The target is cystatin from Merluccius polli.

Target sequence: MIWKTCFLVAALAAGTGLAVMTGGYINATITDPEVQDAMKFALVKHNEGTNDMFLRQVARVIKAEQQLVSGMNYRFTVDLGKTACRKGGVKTECPIHEDPQLAQTYRCTFVVYRHWRGTTSLTSTQCVI

Starting binder sequence: LEELLQLRQQVMDEYNQVAYQVRANPGAPEEQKRKKASELKNMKKFLKVLAEAIAIAEAAQNQ

A model of the two together, with the target as the first chain:
Amino acid sequence: MIWKTCFLVAALAAGTGLAVMTGGYINATITDPEVQDAMKFALVKHNEGTNDMFLRQVARVIKAEQQLVSGMNYRFTVDLGKTACRKGGVKTECPIHEDPQLAQTYRCTFVVYRHWRGTTSLTSTQCVI
Amino acid sequence: LEELLQLRQQVMDEYNQVAYQVRANPGAPEEQKRKKASELKNMKKFLKVLAEAIAIAEAAQNQ
């Protein structure tokens, strides 16, 4: 269901975050701690859900967006590259392989929902492998 | 606009209820206190987002 207030803001938009907060996705500020937390949450959940023995990291952020709902939706389009770190390891430095054949980078779109009390969930995952 | 104002009121009401629970239960377990403090912090952040959206919607109505 589309919120009625979405139309009021979109008409004023120049592609900034202010204009479309009422219904559509708008660009998110990558350096915002809330945006970073949401992206990290999506990455953690993705790694938990894959059959790979090794962790993937974000190689590039293609797009980061946010949407006001009953809370916030964050939508990330990112490239994920494989690292040499095993799942369950405790290493703090886990770079993506420099060799593309080892990195096996693929693109994913994630949607993370954050309720205003702070509960967080990964609501959509779409990867092109 | 009206939907945003209703959402703000709902979040403010929940904020006040949680804030009251914190004041009313000083002897609560520390884990419960930390959880409620986190919820209050998150609700305040979301209220700031709502305030910005409401201001934009109000400006659009007054043009």

All structures and binding effects here are computed predictions, and none is an experimental finding.

## Positions 4 and 46

Q: Real talk, is p.Leu4Glu with p.Phe46His predicted to be bad news for binding?

A: Yes, predicted binding suffers, and the starting binder remains the working design. Phe46, in the binder's second helix, rests against target Leu68, Gly71 and Trp116, while Leu4, in the first, grazes target Thr22 and Leu68. The mutant cannot be placed reliably. More polar side chains may suit this greasy surface poorly, but the two effects cannot be separated.

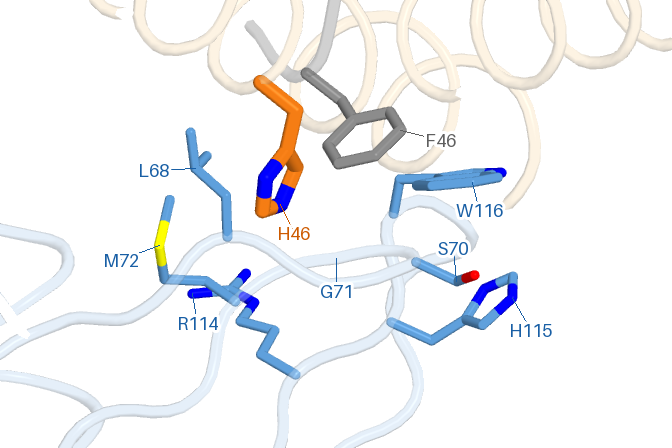
p.Phe46His near target Leu68, Gly71 and Trp116, with the old side chain gray, the new one orange and target residues blue. These views use one predicted model apiece and draw its polar contacts as dashes; the description keeps to bonds found in a majority of the models.

## Position 39

Q: Would p.Glu39Gln be a predicted gain or loss for binding?

A: A loss, so it is dropped. Glu39, in the second helix, lies against target Arg117 and forms a salt bridge with it. Glutamine has a similar shape but no charge, and the mutant's placement is uncertain. The bridge may matter in this particular design.

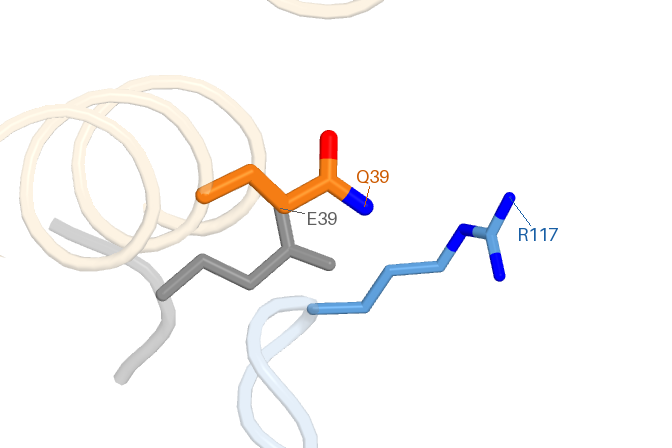
p.Glu39Gln beside target Arg117.

## Position 38

Q: What happens to modelled binding if we go with p.Ser38Ala?

A: Nothing really, and serine stays. The binder shifts, but neither side chain at this second-helix position keeps a steady contact with the target.

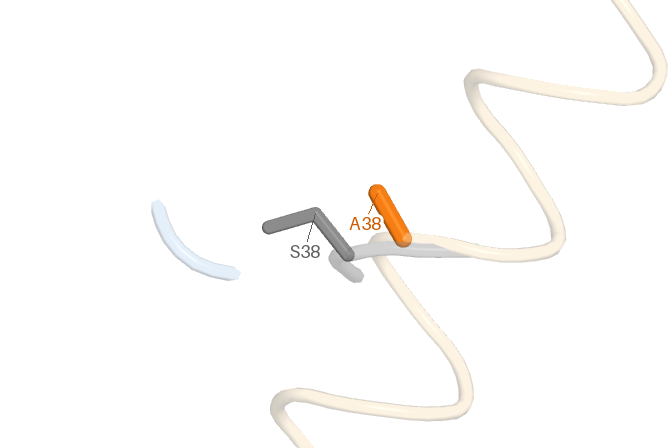
p.Ser38Ala, with no target residue near enough to draw.

## Position 14

Q: In the computational model, does p.Glu14Asp tighten or loosen the complex?

A: It tightens it greatly, and this mutant becomes the working design. Like glutamate, Asp14 in the first helix hydrogen-bonds to target Trp116 and forms a salt bridge with target Arg117. The binder shifts, and positions 10 and 14 stop pressing against Trp116. One carbon shorter, aspartate may allow a better fit while keeping the polar links.

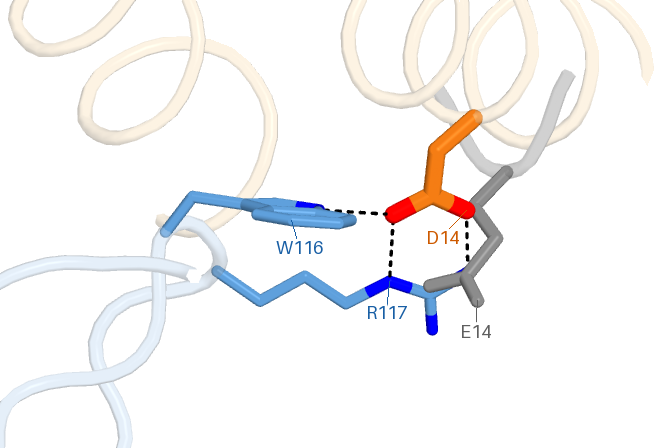
p.Glu14Asp beside target Trp116 and Arg117.

## Positions 14 and 34

Q: Is p.Asp14Glu with p.Arg34Lys bad news for predicted binding?

A: Yes, it falls sharply, and both swaps are discarded. Glu14 and binder Gln10 settle back against target Trp116, and neither residue at binder position 34 holds a steady target contact. Undoing the earlier swap is the likely cause, though a contribution from lysine cannot be excluded.

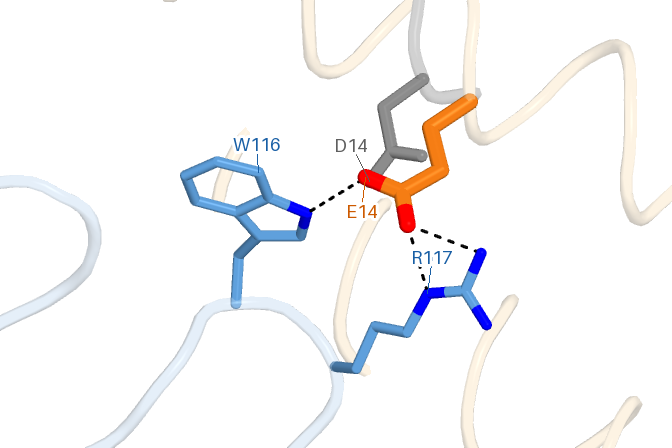
p.Asp14Glu beside target Trp116 and Arg117.

## Position 39, with Asp14

Q: With Asp14 in place, would p.Glu39Gln be a computed gain or loss?

A: Neither one, and Glu39 stays. Glutamine gives up the salt bridge but still lies against target Arg117. This swap hurt the starting binder, so perhaps Asp14 now holds that arginine well enough to make the charge at 39 dispensable.

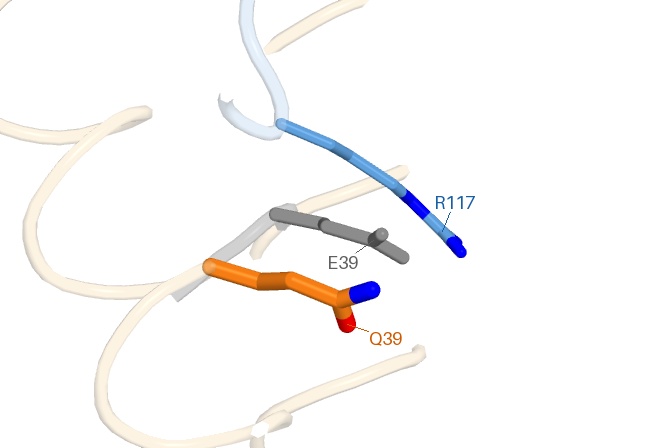
p.Glu39Gln next to target Arg117.

## Position 3

Q: What happens to predicted binding with p.Glu3Phe?

A: It is roughly unchanged, and the swap is left out. Near the start of the first helix, Glu3 hydrogen-bonds to target Thr22, whereas phenylalanine only brushes target Leu68 and Val69. Neither interaction seems decisive.

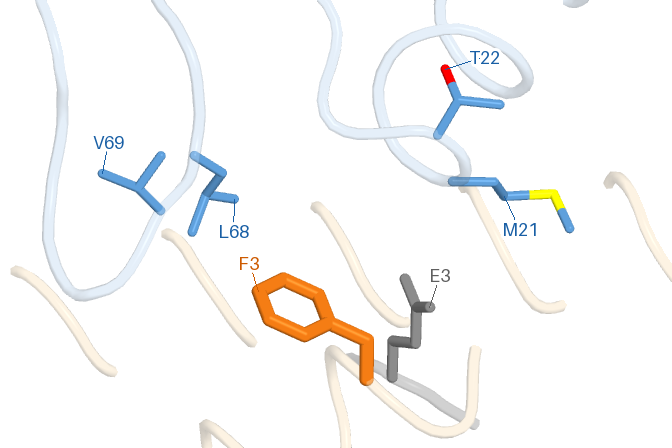
p.Glu3Phe near target Met21, Thr22, Leu68 and Val69.

## Position 11

Q: In the model, does p.Val11Leu tighten or loosen the complex?

A: It loosens it, so valine stays. Both first-helix side chains touch target Trp116, but the binder moves. Binder Leu7, Gln10 and Phe46 gain contact with target Val69, Trp116 and Met72, respectively, while binder Asn42 loses its hydrogen bond to target Arg114 and its contact with Gly118. The larger leucine may push the binder out of its favored seat.

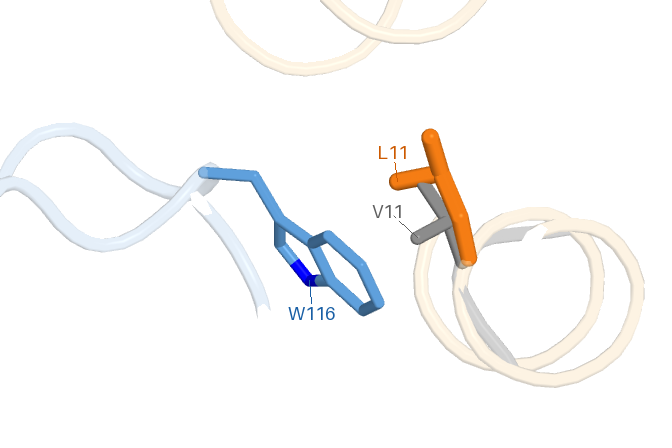
p.Val11Leu beside target Trp116, with the old binder overlaid on the new pose.

## Position 43

Q: Real talk, is p.Met43Trp expected to be bad news for binding?

A: Yes, predicted binding suffers badly, and methionine is retained. Met43, in the second helix, nestles against target Trp116 and Arg117 and shares a backbone-to-backbone hydrogen bond with Trp116. The mutant has no dependable placement. A rigid double ring is probably too bulky where the backbones come so close.

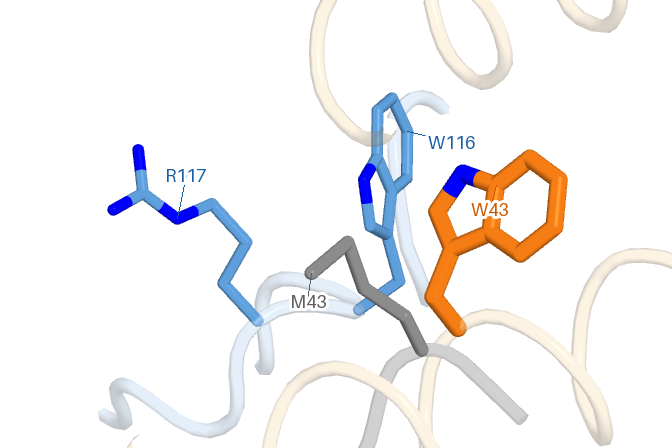
p.Met43Trp beside target Trp116 and Arg117.

## Position 7

Q: Would p.Leu7Phe be a gain or a loss for modelled binding?

A: A large loss, so Leu7 stays. This first-helix leucine leans on target Trp116. Phenylalanine meets target Leu68 and Val69 instead, as the binder shifts and its Gln10 moves against Trp116. The new hydrophobic contacts apparently cannot replace leucine's fit beside the tryptophan.

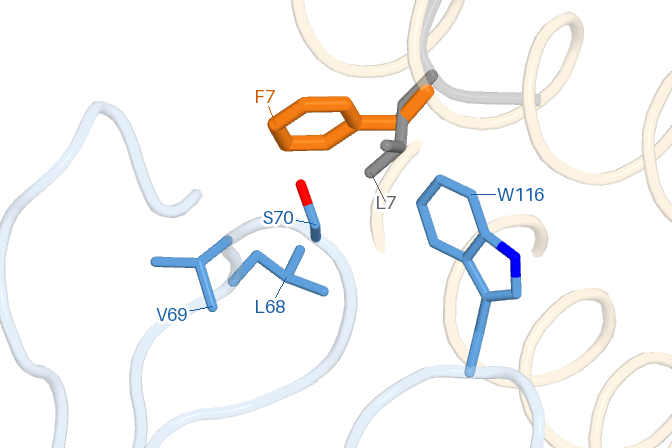
p.Leu7Phe among target Leu68, Val69, Ser70 and Trp116.

## Position 53

Q: What happens to computed binding if we go with p.Ala53Tyr?

A: It improves, and Tyr53 joins the working design. Alanine, late in the second helix, scarcely reaches target Leu68. Tyrosine lies against target Ile26 and Leu68 and hydrogen-bonds to target Gln66. As the binder shifts, its Leu7 gains contact with Leu68 and its Leu50 loses it. A ring with a polar tip seems well matched to this mixed surface.

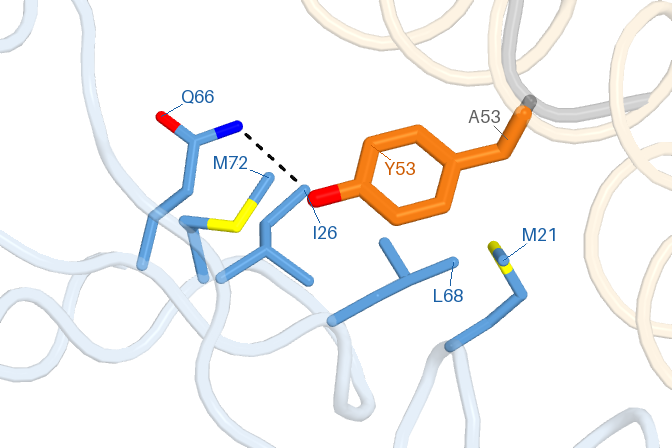
p.Ala53Tyr near target Ile26, Gln66 and Leu68, with the old binder overlaid on the new pose.

## Position 38, with Tyr53

Q: In the model, does p.Ser38Ala now tighten or loosen the complex?

A: Neither, and serine stays again. Alanine skims target Arg117, where serine has no steady contact, and binder Tyr53 slips off target Ile26. Position 38 appears peripheral.

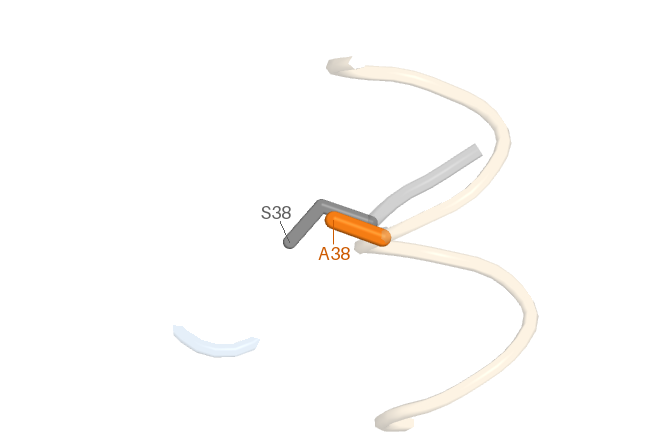
p.Ser38Ala, with no target residue within drawing range.

## Positions 53 and 56

Q: Is p.Tyr53His with p.Ile56Arg predicted to be bad news for binding?

A: Yes, it weakens, and neither swap is kept. Histidine still touches target Leu68 but loses Ile26 and the hydrogen bond to Gln66. Position 56, further along the helix, has no steady target contact before or after. Histidine's shorter reach is a plausible cause, although arginine may contribute.

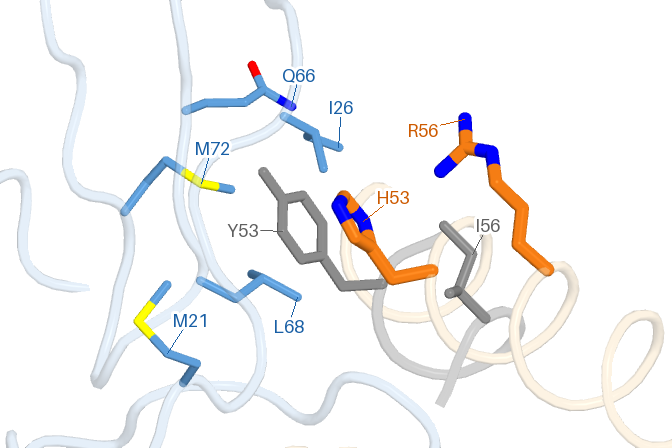
p.Tyr53His and p.Ile56Arg near target Ile26, Gln66 and Leu68.

## Positions 45 and 46

Q: Would p.Lys45Leu with p.Phe46Met be a predicted gain or loss?

A: A large loss, so the working design stands. Leucine cannot form Lys45's salt bridge with target Glu34. Methionine keeps phenylalanine's target neighbors, Leu68, Gly71 and Trp116, but lacks its flat ring. Binder Gln10 and Leu50 gain contacts, while Tyr53 leaves target Ile26. The missing charge, the missing ring or both could be responsible.

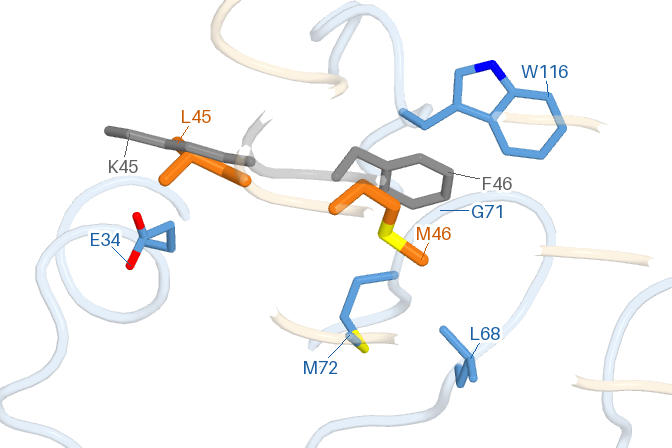
p.Lys45Leu and p.Phe46Met near target Glu34, Leu68, Gly71 and Trp116.

## Position 46

Q: What happens to predicted binding with p.Phe46Leu alone?

A: It gets much weaker, and Phe46 stays. With leucine replacing the ring that spans target Leu68, Gly71 and Trp116, the binder's placement becomes uncertain. Being hydrophobic seems insufficient here. Phenylalanine's size and flat shape probably matter, which also fits the mutants carrying histidine or methionine.

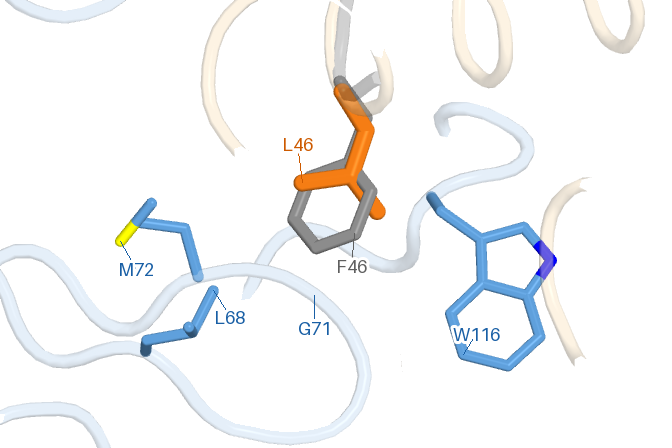
p.Phe46Leu near target Leu68, Gly71 and Trp116, with the mutant overlaid on the earlier design's pose.

## Positions 4 and 10

Q: In the computational model, does p.Leu4Gln with p.Gln10Lys tighten or loosen the complex?

A: It tightens it, and both swaps enter the working design. Leu4 only grazes target Leu68, whereas Gln4 rests on it and hydrogen-bonds to the backbone of target Val20. Gln10's faint touch on target Trp116 gives way to a lysine with no steady contact. The binder shifts, bringing its Leu50 against Leu68 and its Tyr53 against Val20. The new hydrogen bond may help, but neither swap is tested alone.

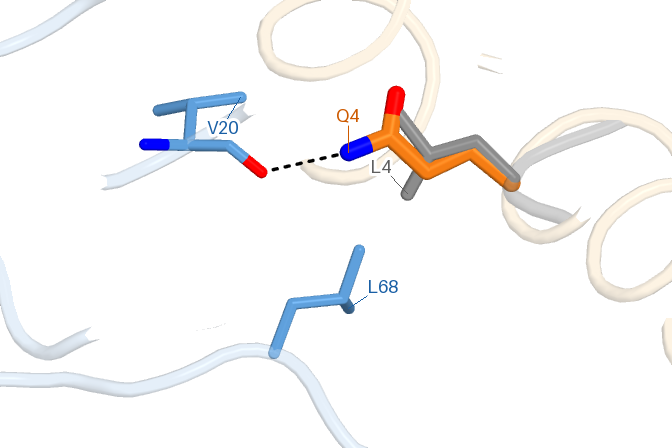
p.Leu4Gln beside target Val20 and Leu68, with the old binder overlaid on the new pose.

## What this target wants

The best design carries p.Leu4Gln, p.Gln10Lys, p.Glu14Asp and p.Ala53Tyr. It is predicted to bind far better than the starting binder, with a confidently modelled interface.

Final binder sequence: LEEQLQLRQKVMDDYNQVAYQVRANPGAPEEQKRKKASELKNMKKFLKVLAEYIAIAEAAQNQ

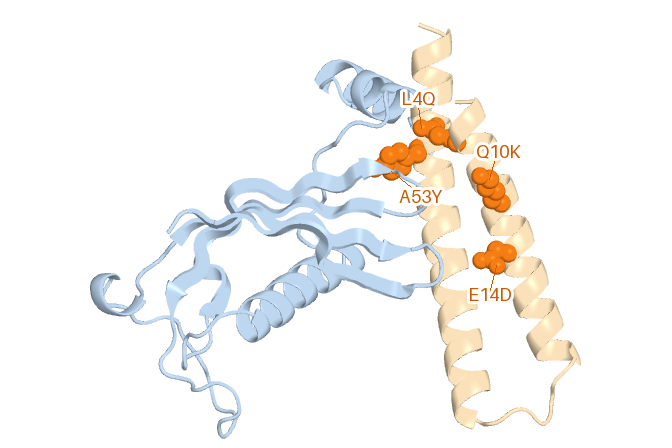
The whole final complex, with the target pale blue, the binder pale orange and side chains that differ from the start as orange spheres.

Around the target loop bearing Trp116 and Arg117, the predictions favor modest hydrophobic side chains, namely binder Leu7, Val11 and Met43, together with a short acid, Asp14. Binder Asn42 hydrogen-bonds to target Arg114 and the Arg117 backbone. Binder Glu39 pairs with Arg117, though its charge appears optional once Asp14 is present. Binder Lys45 pairs with target Glu34, a link never tested on its own.

Around target Leu68, the predictions favor phenylalanine at binder position 46 and tyrosine at 53, with Leu50 alongside. The final Tyr53 reaches target Val20, Ile26, Leu68 and Met72 and hydrogen-bonds to Gln66. At the edge, binder Ile56 and Ala60 touch target Val20 and Met21, respectively, and Gln4 with Lys10 is favored as a pair.

The swaps tried at binder positions 3 and 38 make little predicted difference. The models argue against adding bulk at 7, 11 or 43, lengthening the acid at 14, or giving up the large rings at 46 and 53.